Interviewer: This site on oligoribonuclease mixes exposed hydrophobic side chains with patches of both positive and negative charge. A binder has to cover the greasy parts while leaving the polar groups with partners or with water.

The target sequence is: MTAKNPLIWMDLEMTGLDPERERIIEIAVLITDNALEIVAEGPDLVVHQPESLLEQMDDWNRKHHGASGLTERVRASQVSEAEAEAQVLAFLREHVKQGAAPLAGNSIHQDRRFLRRYMPQIDDYLHYRNVDVSSVKELVKRWYPAVYSKRPSKVGTHRALDDIRESVAELRYYRDQVFVPLSDDSQ

The starting minibinder is: NEKEELDELYELAEKFMEKLEKWLEKNGKKKSAEELDEEFQKMFDEFVEEFYEAMSGFSPDSREYAEFMLDKLGNEIENEFLKAKKKLEEEKQ

The predicted pose of the binder on its target:
């Protein structure tokens, strides 16, 4: 069964910010329907990368991924970038039609730059537009500061799939607080 | 070089986090959530200004990457503030 007006949610963890030099080390995906209900949870894959890339991470990423344990999981992983791309793509093909769903997340344009470069079959499968929760967050901050100050904090787990669930909850919070209420027909 | 330029920016972020932690320790229990939000925003805006000042001598490519870095780091800093604010509110109960 194909969800109505689906969104494809992803979160990528990378060795750094520059897609020219840095690589994907974790990718997770899930799908929501028009009501922002999660209708399918896809894989959360830790992607193997060579030790030289891990050693060249800047101080912030080395500390962050070291503390979360992600760096050790990357060393231990037997999943290549190509294998991760194939698994995510297979999941997407089971649930959404090519080009039907925008990519969603926080600051998701940054994740999309990495997809275009390293997982282009995924990027080609997505609708060309994004739904960026960080853009909505910025408007809420400016126009509805009381709503902004009460936004849910993120627990900060060590897995990308949990971060996606938090991003969905964040968008749902903004929809419920600052958007005109949905009609019964649109639900 | 580009690595040294980016490391300088990460050092600014770390100094800001230390400043934020000290400020929360001194003021967190004394101020309302709204006062904390307003003062945090002023501190964060100053950090962003310092970040852009540090970029002023960077190459165009380095400035582009630094702006992406600022977006990522800024989100992390804001989330740490929200977590700390929530913890302080729970301690008042």
């Amino acid at each position: 069964m194909t969800a109505k007006n689906p969104l494809i949610w992803m979160d990528l963890e990378m060795t750094g910010l520059d897609p020219e030099r840095e690589r994907i080390i974790e990718i997770a995906v899930l799908i929501t329907d028009n009501a922002l209900e999660i209708v399918a949870e896809g894989p959360d894959l830790v992607v193997h990368q060579p030790e030289s890339l891990l050693e060249q991470m800047d101080d912030w990423n080395r500390k962050h991924h070291g503390a979360s344990g992600l760096t050790e999981r990357v060393r231990a992983s037997q999943v290549s970038e190509a294998e991760a791309e194939a698994q995510v793509l297979a999941f997407l093909r089971e649930h959404v039609k090519q080009g039907a769903a925008p990519l969603a997340g926080n600051s998701i344009h940054q994740d999309r730059r990495f997809l275009r470069r390293y997982m282009p079959q995924i990027d080609d499968y997505l609708h060309y537009r994004n739904v960026d929760v960080s853009s909505v967050k910025e408007l809420v901050k400016r126009w509805y500061p009381a709503v902004y100050s009460k936004r849910p904090s993120k627990v900060g787990t060590h897995r990308a799939l949990d971060d996606i669930r938090e991003s969905v909850a964040e968008l749902r919070y903004y929809r419920d607080q600052v958007f005109v209420p949905l009609s019964d027909d649109s639900q | 070089n580009e690595k040294e330029e980016l490391d300088e920016l990460y050092e600014l972020a770390e100094k800001f986090m230390e400043k934020l932690e000290k400020w929360l320790e001194k003021n967190g229990k004394k101020k309302s959530a709204e006062e904390l939000d307003e003062e945090f925003q002023k501190m964060f805006d100053e950090f962003v200004e310092e970040f852009y000042e540090a970029m002023s001598g960077f190459s165009p490519d380095s400035r582009e990457y630094a702006e992406f870095m600022l977006d990522k780091l800024g989100n992390e800093i804001e989330n740490e503030f929200l977590k700390a604010k929530k913890k302080l509110e729970e301690e008042k109960q």

How does it sit?

Designer: Mostly along its third helix, which runs from the target's D18 past W60 to a lysine-rich region, while the first helix also reaches W60. All the structures and binding outcomes here are computer predictions, and none is a measurement.

Interviewer: What happens with D7N+K86E, on the binder's first and third helices?

Designer: The modelled interaction gets stronger. Binder D7 has no stable partner, whereas neutral N7 hydrogen-bonds to the target's D59, which an aspartate would tend to repel. K86 only grazes the target's S153, but E86 bonds to both its side chain and its backbone. Either swap could be responsible, and both go into the current lead.

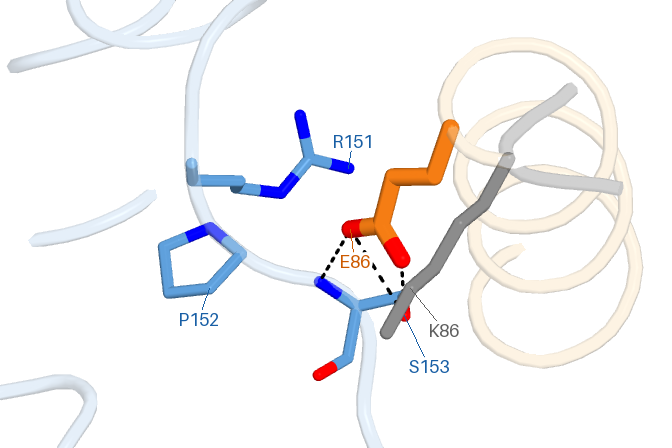
K86E beside target R151, P152 and S153, with the old side chain gray, the new one orange and target residues blue. In every panel, a dashed line is a polar contact in that particular model; the description keeps to bonds found in a majority of the models.

Interviewer: And F44N+E76T, on the second and third helices?

Designer: That mutant ranks far worse, with no reliable bound arrangement. In the lead, F44 has no lasting target contact and E76 just brushes the target's W60 and H64, so the contacts explain little. Losing a phenylalanine may weaken the binder's core, and threonine is a poorer helix former than glutamate.

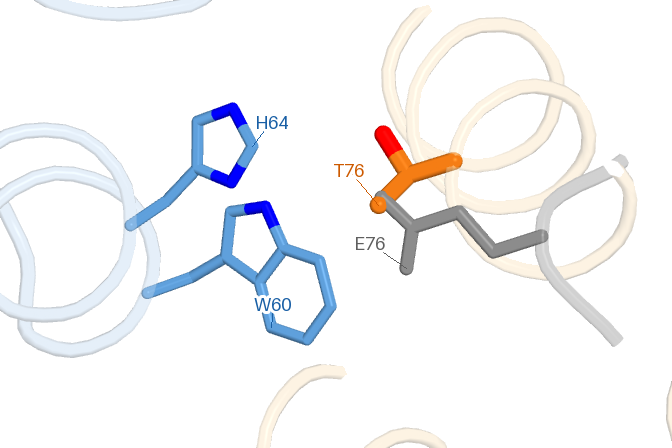
E76T with target W60 and H64.

Interviewer: How does E2K+K83F fare?

Designer: It is predicted to impair binding severely, and the binder is no longer confidently placed. E2, at the start of the first helix, has a salt bridge to the target's R21 that lysine cannot make. K83, on the third helix, lightly touches target S153, K154 and V155, where a rigid ring may fit poorly. The two effects can't be separated.

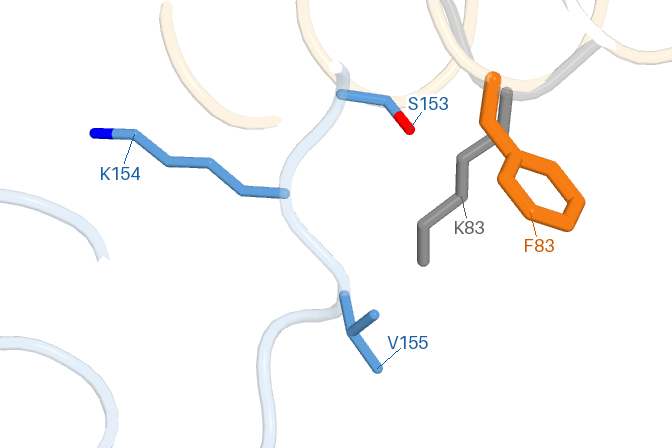
K83F with target S153, K154 and V155.

Interviewer: What about E64D+D71S, both on the third helix?

Designer: The modelled interaction gets weaker. Binder E64 forms a salt bridge with the target's R113, while the shorter D64 merely grazes L17. D71 hydrogen-bonds to target S107, and serine finds no steady partner. The binder's E2 also loses R21, and its F68 loses Q110. Reach seems to matter here, since D64 keeps the charge but not the bridge.

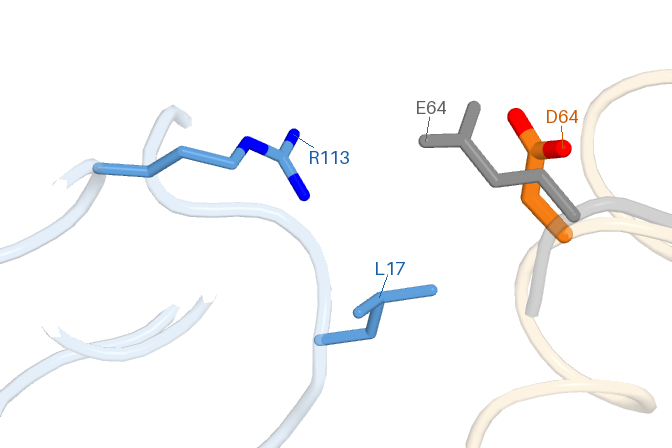
E64D with target L17 and R113.

Interviewer: Farther along that helix, L82T+K85N?

Designer: Binding is predicted to suffer greatly, and no trustworthy complex emerges. L82 lies against the target's R151 and S153, and K85 hydrogen-bonds to the backbone of S149. Both replacements are shorter and less suited to a helix, so they may lose hold of that stretch of target.

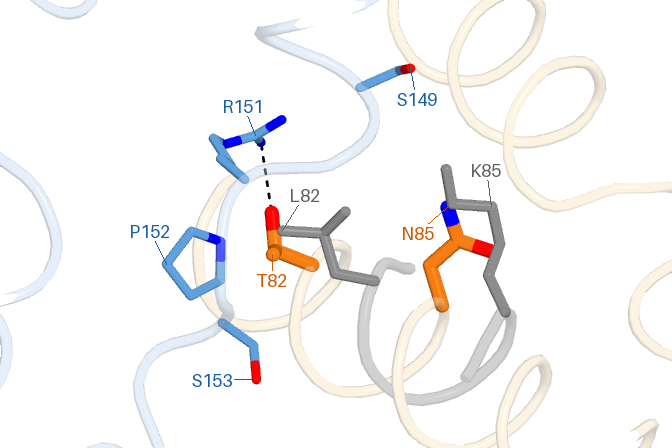
L82T+K85N with target S149, R151, P152 and S153.

Interviewer: What does Y65L do, on the third helix?

Designer: It ranks better and joins the current lead. The tyrosine rests on the target's L17, while leucine rests on both L17 and D18, suggesting that a compact hydrophobic group fits this loop more closely. Elsewhere, binder Y10 gains packing and a hydrogen bond with target D58. The gain comes despite binder E78 losing its salt bridge to K141, and E2 approaching the like-charged D18.

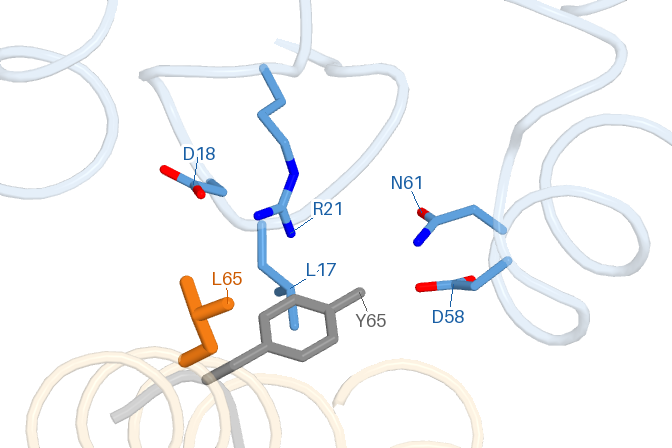
Y65L with target L17, D18, R21, D58 and N61.

Interviewer: And E34D, on the second helix?

Designer: The ranking is essentially unchanged, so the lead stays. Neither acid makes a stable contact with the target, and shortening a side chain away from the interface apparently matters little.

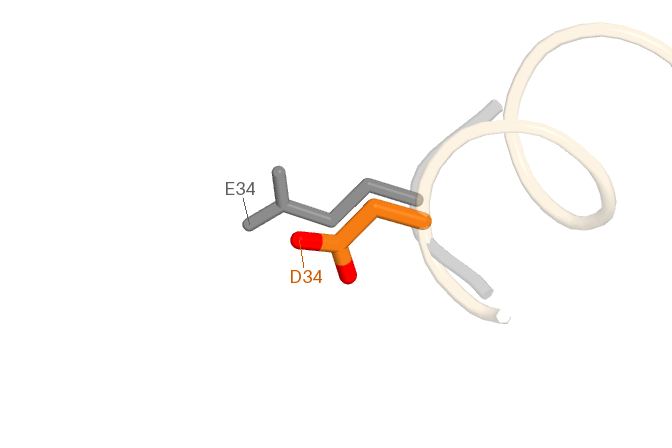
E34D, with no target residue near enough to draw.

Interviewer: Suppose it is paired with a first-helix swap, as Y10F+E34D?

Designer: That is predicted to improve binding, and both swaps are kept. Since E34D alone is neutral and still touches nothing, Y10F is the likely cause. Tyrosine bonds to the target's D58 and lies against D58 and W60. Without the hydroxyl, the ring settles against D59, W60 and K63. Binder K3 also gains packing on D58, though near the positive R62, and L6 gains target L17. Giving up a hydrogen bond seems to let the whole helix seat better.

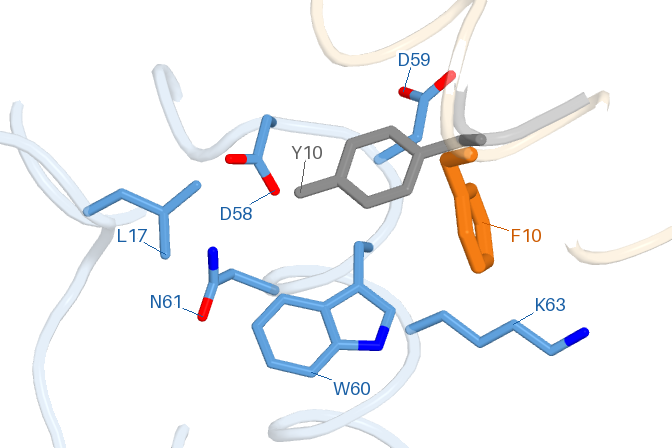
Y10F with target L17, D58, D59, W60, N61 and K63.

Interviewer: Where does E2I land?

Designer: It ranks about level with the current lead and is not kept. Binder E2 bridges to the target's R21 but also sits near the negative D18. Isoleucine gives up both and hardly touches R21, so the lost attraction and the relieved repulsion may cancel.

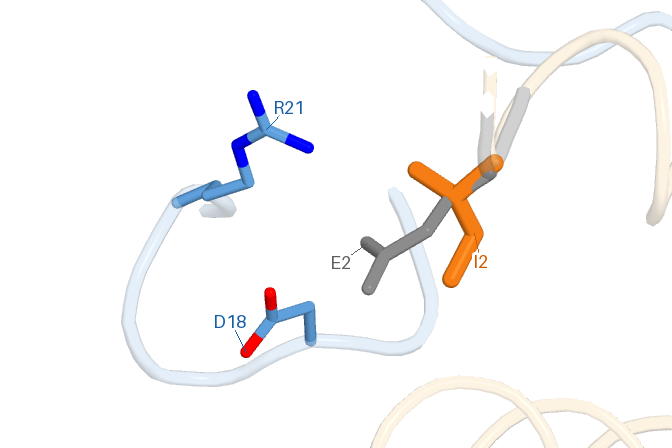
E2I with target D18 and R21.

Interviewer: What comes of F10I+F68I?

Designer: This mutant ranks worse. Of the target residues under F10, isoleucine keeps only W60. On the third helix, F68 covers the target's M14, L17 and Q110, while I68 keeps only Q110. The binder's K3 and L6 lose their packing too, and N7 loses its bond to the D59 backbone. The smaller, branched side chains probably cannot span what the flat rings cover.

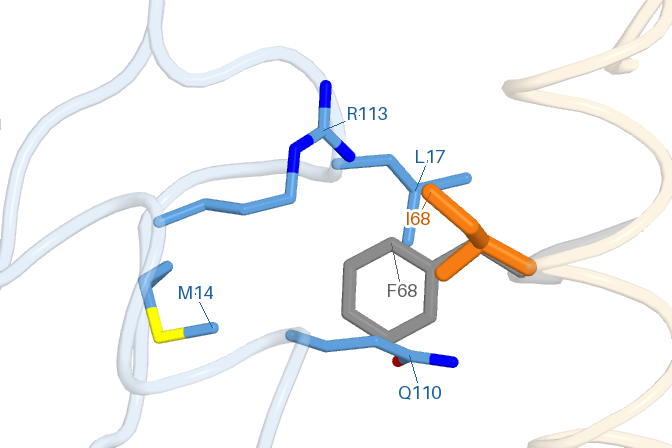
F68I with target M14, L17, Q110 and R113.

Interviewer: And F10W+K83R?

Designer: The modelled interaction weakens. W10 retains the target's W60 and K63 but not D59, and the same contacts of binder K3, L6 and N7 disappear. K83, which in this lead bonds to the backbone of target V155, reaches the K154 backbone as well when it becomes arginine. That makes the bulkier ring the likelier problem, although neither swap is seen alone.

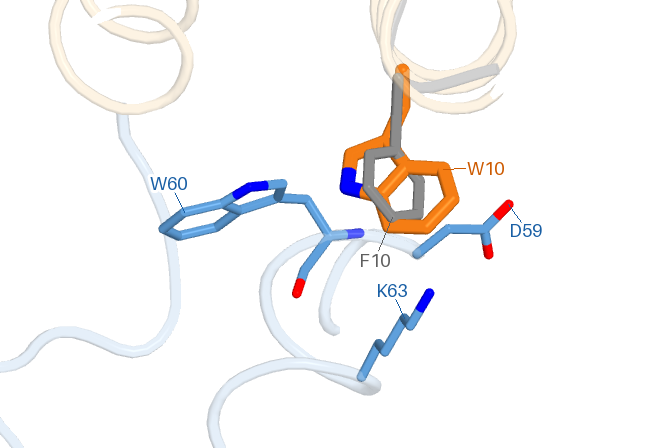
F10W with target D59, W60 and K63.

Interviewer: How about N7H+M69W, on the first and third helices?

Designer: The modelled interaction gets much weaker. N7 nestles against the target's D59 and bonds to its side chain and backbone, and histidine keeps none of that. M69 touches target L17, whereas tryptophan lies on W60 and N61 instead. Binder L6 loses L17 and F10 loses D59, and E78 regaining target K141 does not compensate. Either larger side chain could be pushing the first helix out of place.

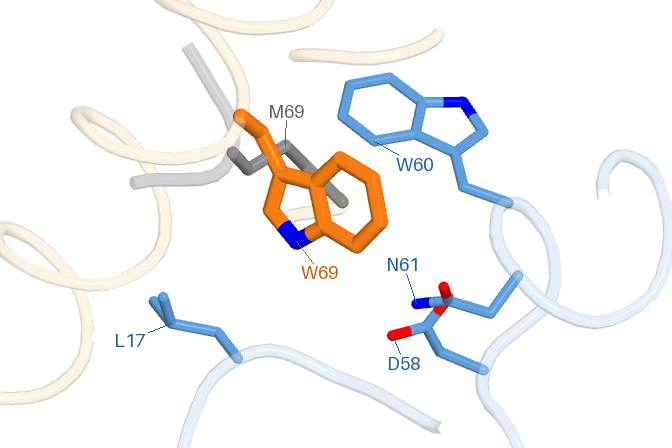
M69W with target L17, D58, W60 and N61.

Interviewer: What is the outcome for Q41K+E78A?

Designer: It ranks far below the lead, without a dependable binding position. E78, on the third helix, forms salt bridges with the target's K137 and R151 and a hydrogen bond with Y148, none of which alanine can make. Q41, on the second helix, skims target K141, so lysine there would put like charges together. Both swaps plausibly make the binder a poorer match for this basic patch.

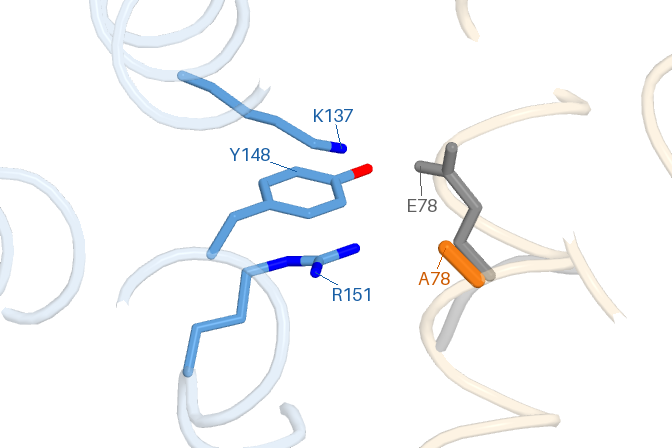
E78A, laid onto the earlier design's pose, with target K137, Y148 and R151.

Interviewer: And E8A+D61K, on the first and third helices?

Designer: The pair is predicted to improve binding and enters the current lead. Binder D61 has no steady partner, but K61 forms salt bridges with the target's acidic D18 and E20, even with R21 close by. Position 8 makes no lasting contact either way. The contacts point to the charge reversal, though alanine might also help by stabilizing the helix.

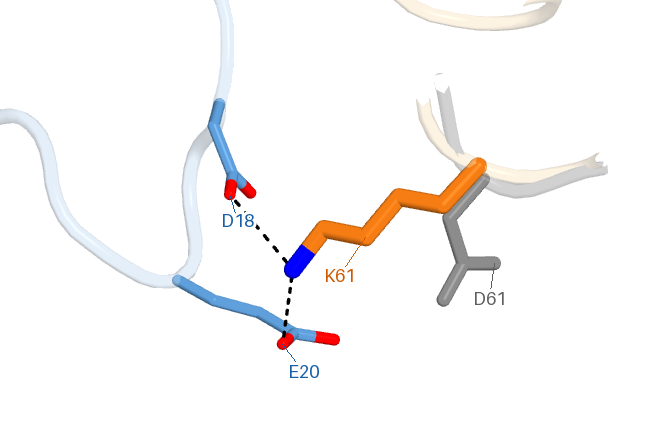
D61K with target D18 and E20.

Interviewer: What does K3E do, on the first helix?

Designer: It ranks worse. Binder K3 lies against the target's D58, close to the positive R62. Glutamate might seem a better neighbor for arginine, but it makes no stable contact, perhaps because D58 repels it. Binder L6 also loses L17, and N7 loses its hydrogen bonds to D59.

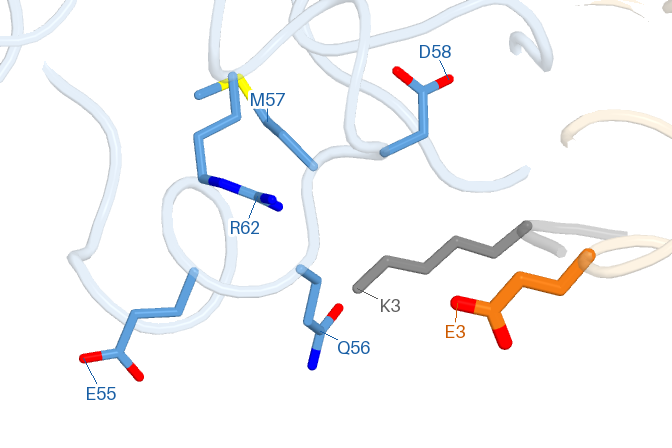
K3E with target E55, Q56, M57, D58 and R62.

Interviewer: What about M69F?

Designer: That swap is predicted to impair binding. In this lead the methionine touches the target's L17 and W60, and phenylalanine touches the same residues. The difference appears on the binder's first helix, where K3 leaves D58 and L6 leaves L17. A flexible chain may fit here without displacing its neighbors as a ring does, which would also agree with the M69W mutant.

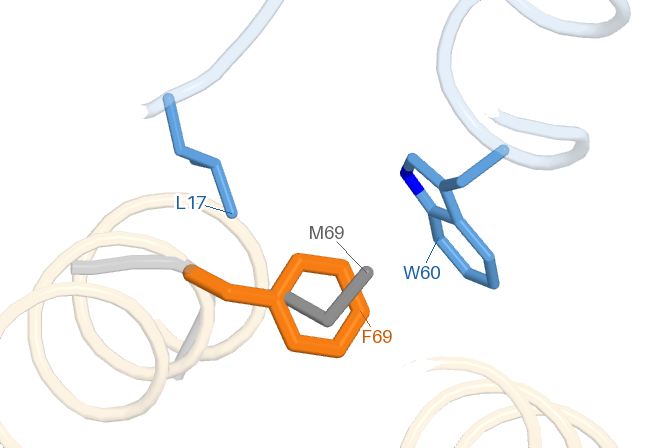
M69F with target L17 and W60.

Interviewer: And F68I+M69F together?

Designer: The modelled interaction is weaker than the lead's. I68 keeps the target's L17 and Q110 but loses M14, and F69 touches L17 and W60 as methionine does. Binder F10 gains D58, but K3 and L6 lose their packing and N7 its bond to the D59 backbone. M69F ranks worse by itself, so shrinking its neighbor does not rescue it, and the cost of F68I alone remains unclear.

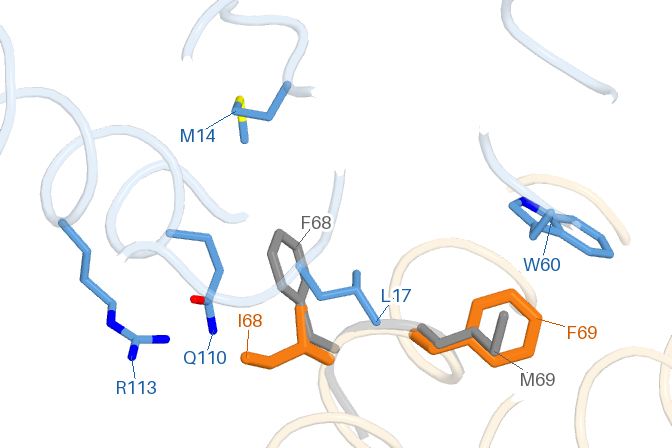
F68I+M69F with target M14, L17, W60, Q110 and R113.

Interviewer: Which design is best overall?

Designer: The one carrying D7N+E8A+Y10F+E34D+D61K+Y65L+K86E. It ranks far better than the start, and its predicted interface is confident.

Its sequence is: NEKEELNALFELAEKFMEKLEKWLEKNGKKKSADELDEEFQKMFDEFVEEFYEAMSGFSPKSRELAEFMLDKLGNEIENEFLKAKEKLEEEKQ

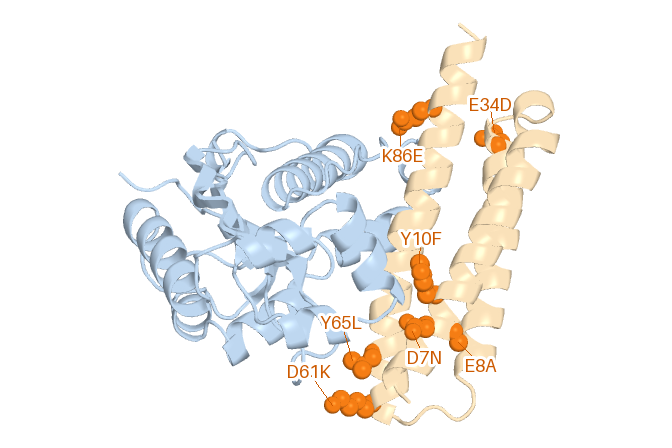
The whole final complex, with the target pale blue, the binder pale orange and side chains that differ from the start as orange spheres.

Interviewer: So what does this target want from a binder?

Designer: The predictions favor closely fitted hydrophobic side chains around the target's M14, L17 and W60. On the binder, that means phenylalanine at 10 and probably 68, leucine at 65 and flexible methionine at 69, supported by L6, K72 and L73.

Around that center, they favor matched polar groups: binder K3 and N7 at the target's D58 and D59, K61 at D18 and E20, E64 at R113, D71 at S107, and E78 at K137, Y148 and R151. Binder L82, K85 and E86 hold the stretch from S149 to S153. Many of these preferences rest on paired swaps, so their individual weights are uncertain.

The changes to avoid, by these predictions, are aromatic rings at 69, a negative charge at 3, a ring larger than phenylalanine or a small branched group at 10, and shortening the side chains that reach the target's basic and polar patches. Even a swap that keeps its own contacts can rank worse when the first helix loses its seating.